Client: A tyrosine on one of the target's strands stands out at this site, with an isoleucine and a leucine nearby. The target is a Streptococcus polymerase beta nucleotidyltransferase domain-containing protein, or possibly one domain of it.

Target sequence: MGNAIINLISNIEFKKLLDETIRFELYQFGSSLEKEEFNDIDLLLIYKNSEKNKQNEILTLKKIIKSYLFKQYQIDIDITVLSENEEKEKKFLEQVNYIKVY

Starting minibinder, 85 residues: QDILELEKEFKGKSPKEAKNFLLKLFKKFKIDSEFHSQVFKNALENGDYSDAFDAIIDYIRSERRLERYRRRRRRKKKKKKKKKQ

The predicted pose of the binder on its target:
């Protein structure tokens, strides 16, 4: 069943998992927001420029998010990572449908 | 299917060959991501060639997703422009 929209906005357990990590924003985007049936669920992680030298912490954060979502929802998701400056340059969020989830 | 072929090719490499292979791939794909470049550099310096390869693959997948959605946006803009004419 690949039609569930994950509501992370109201997921207190998920947010507590993230509270003591690096400074970042998390967005859901892609076909899962546009259609009832979809083959992929995508997250975009945008980390603040202050965290640019914390790539190991960002990797750990990706693993925590992927592990939680797989454990809770039995889905394997892709997480795209951009710096704050890279998103400003690429303007990816202006080009997709998205929901801010953290 | 380029990713599957890259995985087969990487698995066939000795450690010395893996480092050279990874450096060529990094250059070939012109990786310009701050995150992926830093992960790759750290992994390569530590001899974690599997992690360095994973950074390249993650970059390729990420760029394909970004480009897929950019193409969809361009098509929608062309439809709106045609409709106004």

Consultant: That is Y47, which faces the binder's helix 3. Helix 4 reaches target aspartates D40, D42 and D78. Every structure here, and every gain, loss or tie, is calculated rather than measured. Edited residues are the binder's, and their partners are the target's. Each candidate is compared with the reference, the leading design at that point.

Client: Take F35A, V39A and Y69W. F35 lies against Y47, I58, L59, K62 and V81, V39 against Q55 and L59, and Y69 against F29, G30 and F92.

Consultant: Computed binding hardly moves, so the reference stays. A35 keeps Y47 and I58, while W69 hydrogen-bonds to D42. The larger ring may offset the trimming in helix 3.

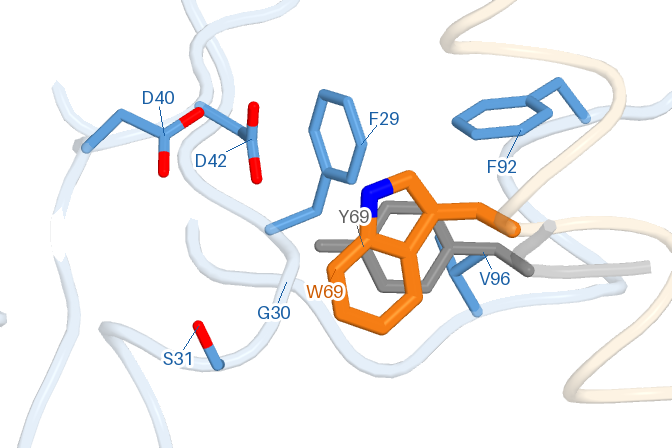
Y69W near F29, D42 and F92, with the old side chain gray, the new one orange and target residues blue. The close-ups each come from a single predicted structure, whose polar contacts are dashed; the description keeps to bonds found in a majority of the models.

Client: What about H36Y, Q38K and K83N? H36 grazes V81, Q38 rests on Q55, and K83 has no lasting partner.

Consultant: Computed binding goes up, and all three edits enter the reference. Y36 lies against V81 and hydrogen-bonds to its backbone. K38 keeps Q55 and bonds to N53 and the K52 backbone. N83 stays uninvolved, so the longer side chains in helix 3 probably account for the gain.

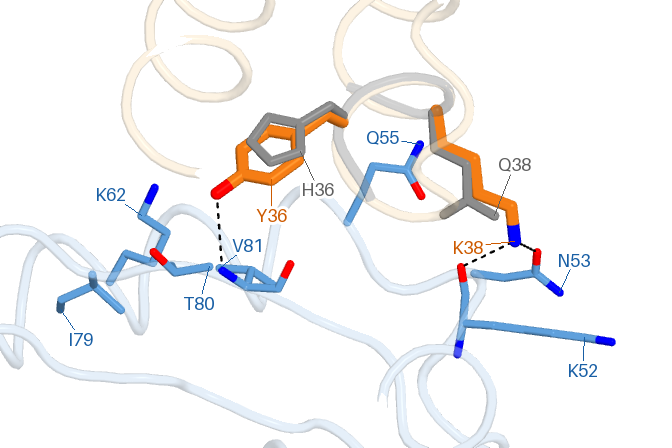
Q38K and H36Y with target K52, N53, Q55 and V81.

Client: And D58F with R68E? D58 forms a salt bridge with K62, and R68 just reaches D40.

Consultant: The pair is predicted to destabilize the complex. F58 only brushes K62, E68 finds no partner, and binder Y36 leaves V81. Losing a charge pair and placing an acid near D40 could both contribute.

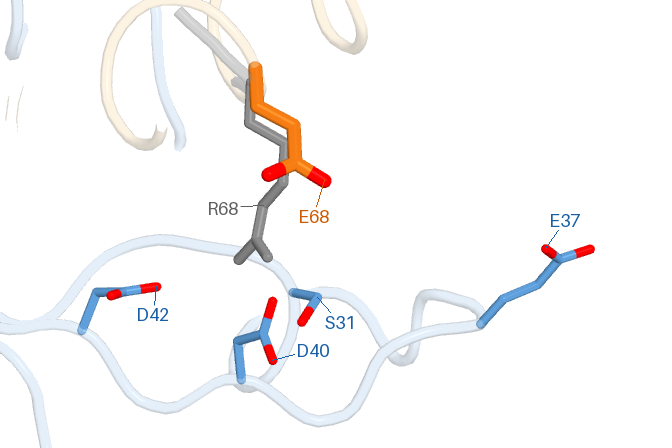
R68E near target D40 and D42.

Client: Next come S62A, Y69L and R73L. S62 touches T80, Y69 hydrogen-bonds to S31 and D42, and R73 to the Q95 backbone.

Consultant: Computed binding goes down. A62 keeps T80, L69 meets F29, G30 and V96, and L73 keeps Q95. These nonpolar side chains cannot replace the hydrogen bonds, which may explain the loss.

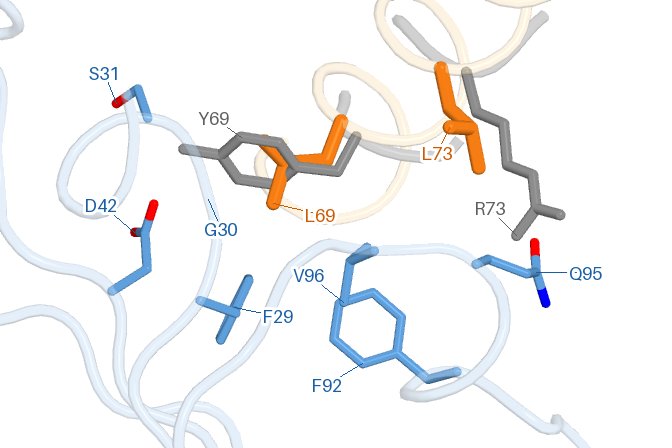
Y69L and R73L with target F29, S31, D42 and Q95.

Client: How do K38Q and V39F fare? K38 bonds to K52 and N53, and V39 sits against Q55 and L59.

Consultant: They are predicted to destabilize the complex greatly. Q38 retains only Q55, F39 gains no partner, and binder Y36 loses its bond to V81. The bulky ring may displace helix 3, though the lysine's loss could matter as much.

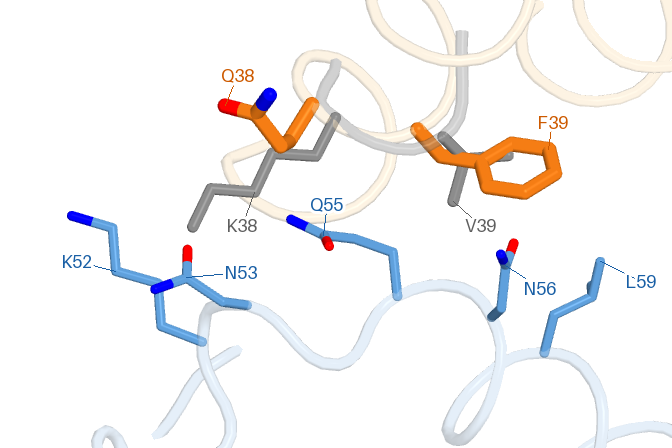
V39F and K38Q with target K52, N53, Q55 and L59.

Client: Consider E63L and R65V. E63 pairs with K90, and R65 with D40, D42 and D78.

Consultant: Down goes computed binding. L63 has no stable partner, and V65 touches only F29. The likely cost is leaving those charged target residues without their salt bridges.

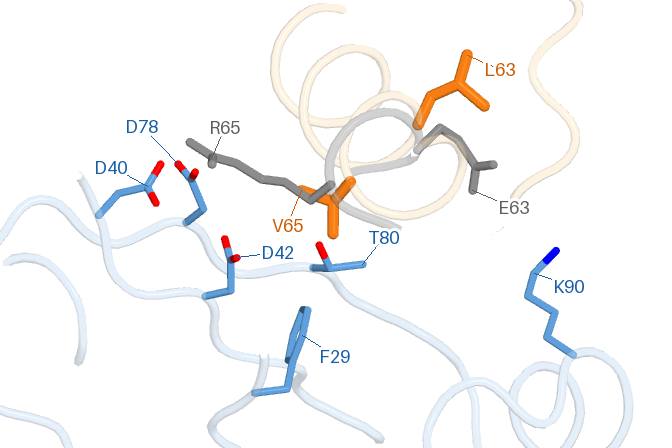
R65V and E63L with target D40, D42, D78 and K90.

Client: What of Y36Q and R73W? Y36 bonds to the backbone of V81, and R73 to that of Q95.

Consultant: Computed binding goes down sharply. The candidate cannot be placed reliably, so there are no contacts to explain why.

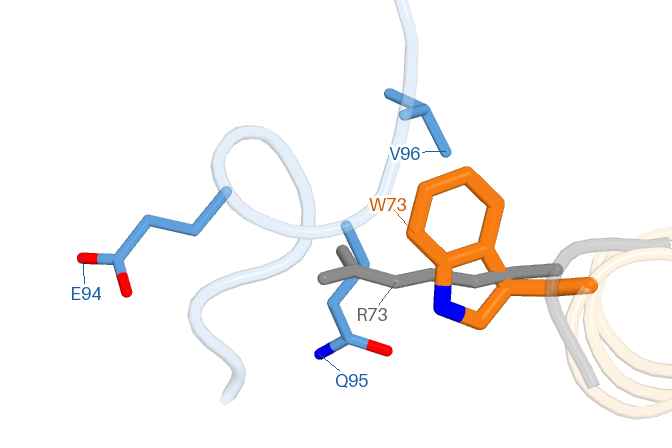
R73W near target E94, Q95 and V96, with the candidate overlaid on the earlier design's pose.

Client: Suppose Y36M, V39W and R73N, where the old residues touch V81, the Q55 and L59 pair, and Q95 respectively.

Consultant: These are predicted to destabilize the complex severely. M36 drifts from V81, W39 keeps only L59, and N73 touches Q95 without a hydrogen bond. The missing tyrosine and the bulk at 39 are both plausible causes.

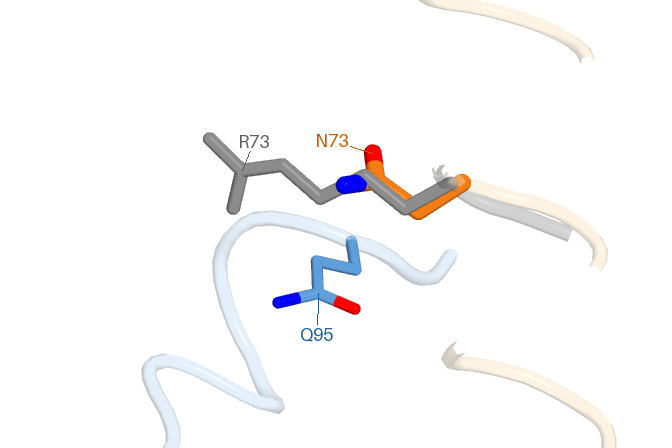
R73N beside target Q95, with the old binder overlaid on the new pose.

Client: Then S33G, Y36N and L66F? S33 skims E86, Y36 holds V81, and L66 lies against T80 and F92.

Consultant: Computed binding goes down. G33 still skims E86, F66 keeps F92 but not T80, and N36 has no lasting contact. Asparagine may be too short to reach V81.

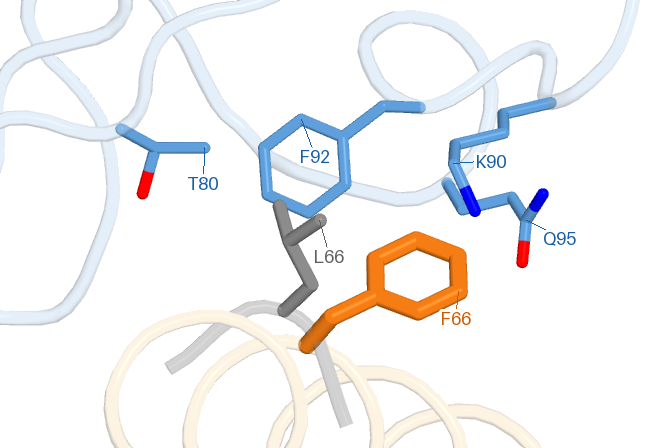
L66F with target T80, K90 and F92.

Client: Now F35W, E63K and R73H. F35 fills the patch around Y47, E63 pairs with K90, and R73 bonds to Q95.

Consultant: There is a large drop in computed binding. W35 keeps the patch except K62, and H73 adds V96 and a bond to N97, so contacts explain little. Reversing the charge near K90 may hurt, as K63 goes unpartnered.

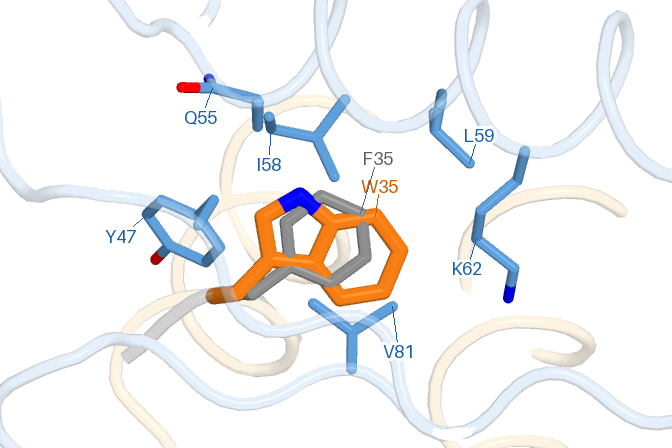
F35W among target Y47, I58, L59, K62 and V81.

Client: What happens with S33D, Y36L and R70Y? S33 is marginally near E86, Y36 bonds to V81, and R70 sits near the similarly charged K90.

Consultant: The set is predicted to destabilize the complex heavily, and no dependable pose emerges. The cause is unresolved, though every replacement of Y36 so far accompanies a loss.

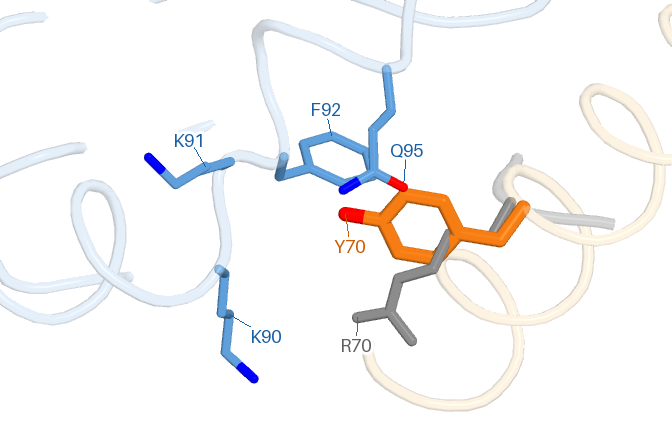
R70Y near target K90, K91 and F92, with the candidate overlaid on the earlier design's pose.

Client: How about R65K and L66F? R65 bridges the aspartates, and L66 touches T80 and F92.

Consultant: Computed binding is essentially level, and the reference stands. K65 pairs with D42 and D78 but not D40, while F66 lies against K90 and F92. Keeping a positive charge beside a hydrophobic neighbor seems sufficient.

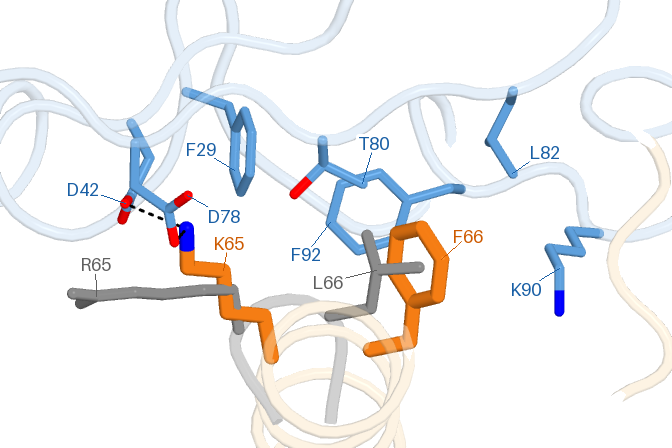
R65K and L66F with target D42, D78, K90 and F92.

Client: And S33P with R65Y? Again, S33 hardly reaches E86 and R65 pairs with the aspartates.

Consultant: Computed binding goes down steeply, leaving no trustworthy structure to inspect. Tyrosine lacks the charge suited to the aspartates, but proline could also distort the approach to helix 3.

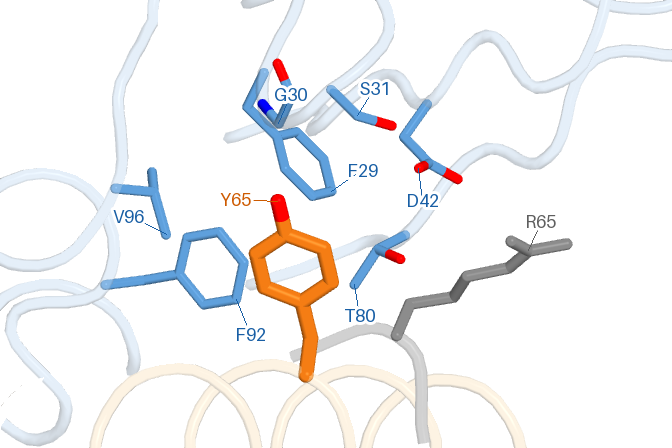
R65Y near target F29, D42 and T80.

Client: Combine F35Q with R65K and L66F. F35 occupies the Y47 patch, R65 meets the aspartates, and L66 meets T80 and F92.

Consultant: This is predicted to destabilize the complex greatly, and the pose is uncertain. The other two edits are neutral together, which points to F35Q in this setting. A polar amide probably suits that oily patch poorly, even though the small, nonpolar alanine is tolerated in an earlier candidate.

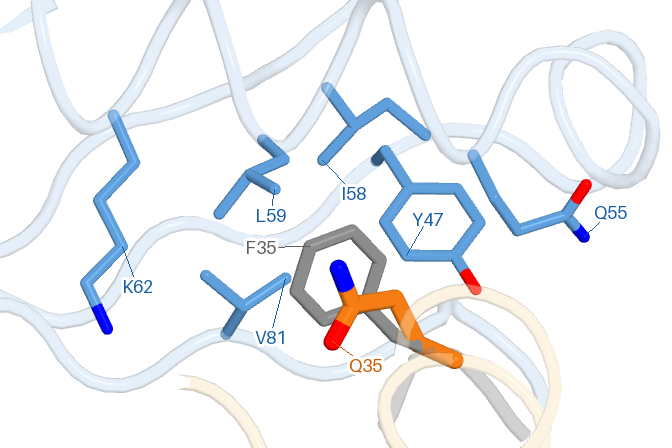
F35Q among target Y47, I58, L59 and V81.

Client: What about F35Y and R73Y? F35 touches Y47, Q55, I58, L59, K62 and V81, and R73 bonds to Q95.

Consultant: They are predicted to stabilize the complex, and both join the reference. Y35 keeps those partners except L59, and its backbone hydrogen-bonds to Y47. Y73 rests on Q95 without the old bond. The rings may fit these surfaces better, but the contacts do not settle which edit helps.

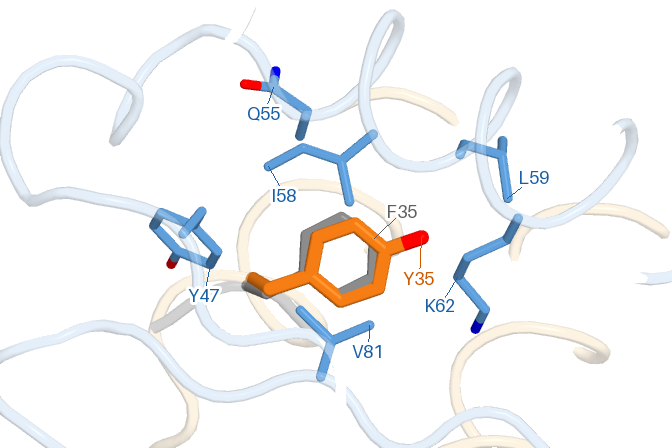
F35Y among target Y47, Q55, I58, K62 and V81.

Client: Take E34Q and L66A. Binder E34 hydrogen-bonds to Y47, touches K52 and bonds through its backbone to E86. L66 lies against T80 and F92.

Consultant: Computed binding goes down. Q34 preserves those contacts, while A66 loses T80. Either reduced hydrophobic cover or the missing negative charge near K52 could be responsible.

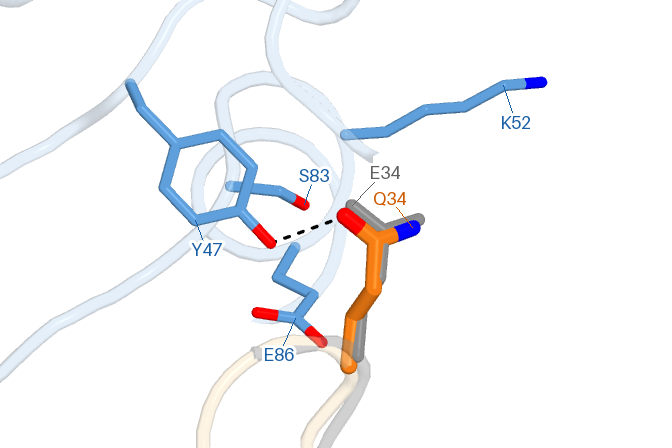
E34Q with target Y47, K52 and E86.

Client: And S62T, Y69V and R70T? S62 touches T80, Y69 covers F29, G30, F92 and V96 and bonds to D42, and R70 brushes Q95.

Consultant: The trio is predicted to destabilize the complex. T62 keeps T80 and T70 meets Q95, but V69 holds only F29 and V96. As with leucine, losing the ring and its hydrogen bond is the likeliest reason.

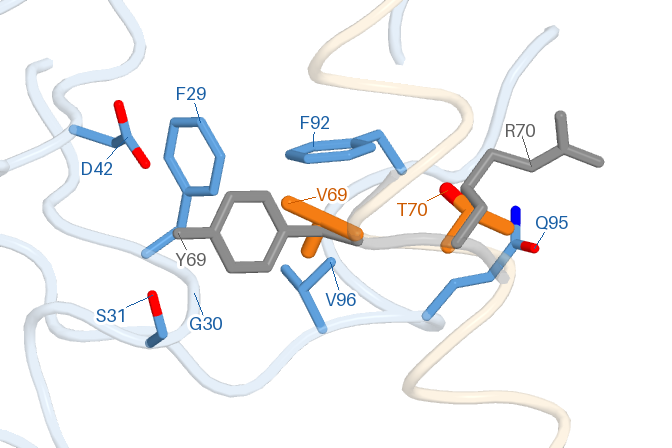
Y69V and R70T with target F29, D42, F92 and Q95.

Client: Which design leads overall?

Consultant: The one carrying F35Y, H36Y, Q38K, R73Y and K83N. Its computed binding is far above the start's, and its interface is modelled with confidence.

Final sequence: QDILELEKEFKGKSPKEAKNFLLKLFKKFKIDSEYYSKVFKNALENGDYSDAFDAIIDYIRSERRLERYRRRYRRKKKKKKKNKQ

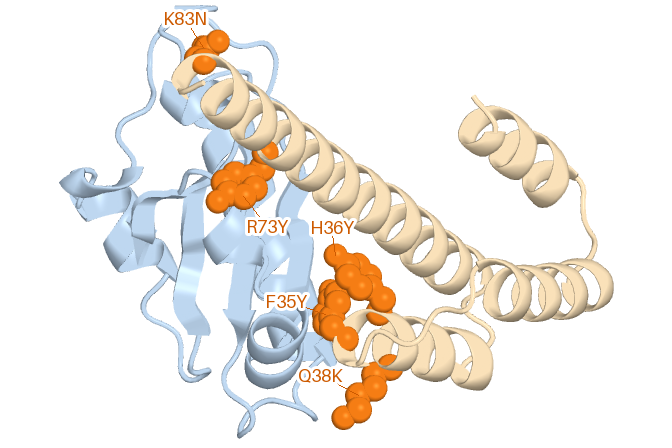
The final complex, with the target pale blue, the binder pale orange and side chains differing from the start as orange spheres.

Client: What does this target want from a binder?

Consultant: In helix 3, the predictions favor tyrosine or phenylalanine at 35 against target Y47 and I58, tyrosine at 36 for the V81 backbone, and lysine at 38 for the K52 and N53 loop. They also favor keeping glutamate at 34 and a small residue at 39.

In helix 4, they favor arginine or lysine at 65 for the target's aspartates, a sizeable hydrophobic residue at 66 against F92, and a hydrogen-bonding aromatic at 69 between F29 and D42. Tyrosine suits 73 beside Q95, and acids at 58 and 63 can pair with target lysines.

They disfavor glutamine at 35, replacing Y36, bulky rings at 39, an uncharged 65 and aliphatic residues at 69. Because the edits come in groups, most of these preferences remain inferences.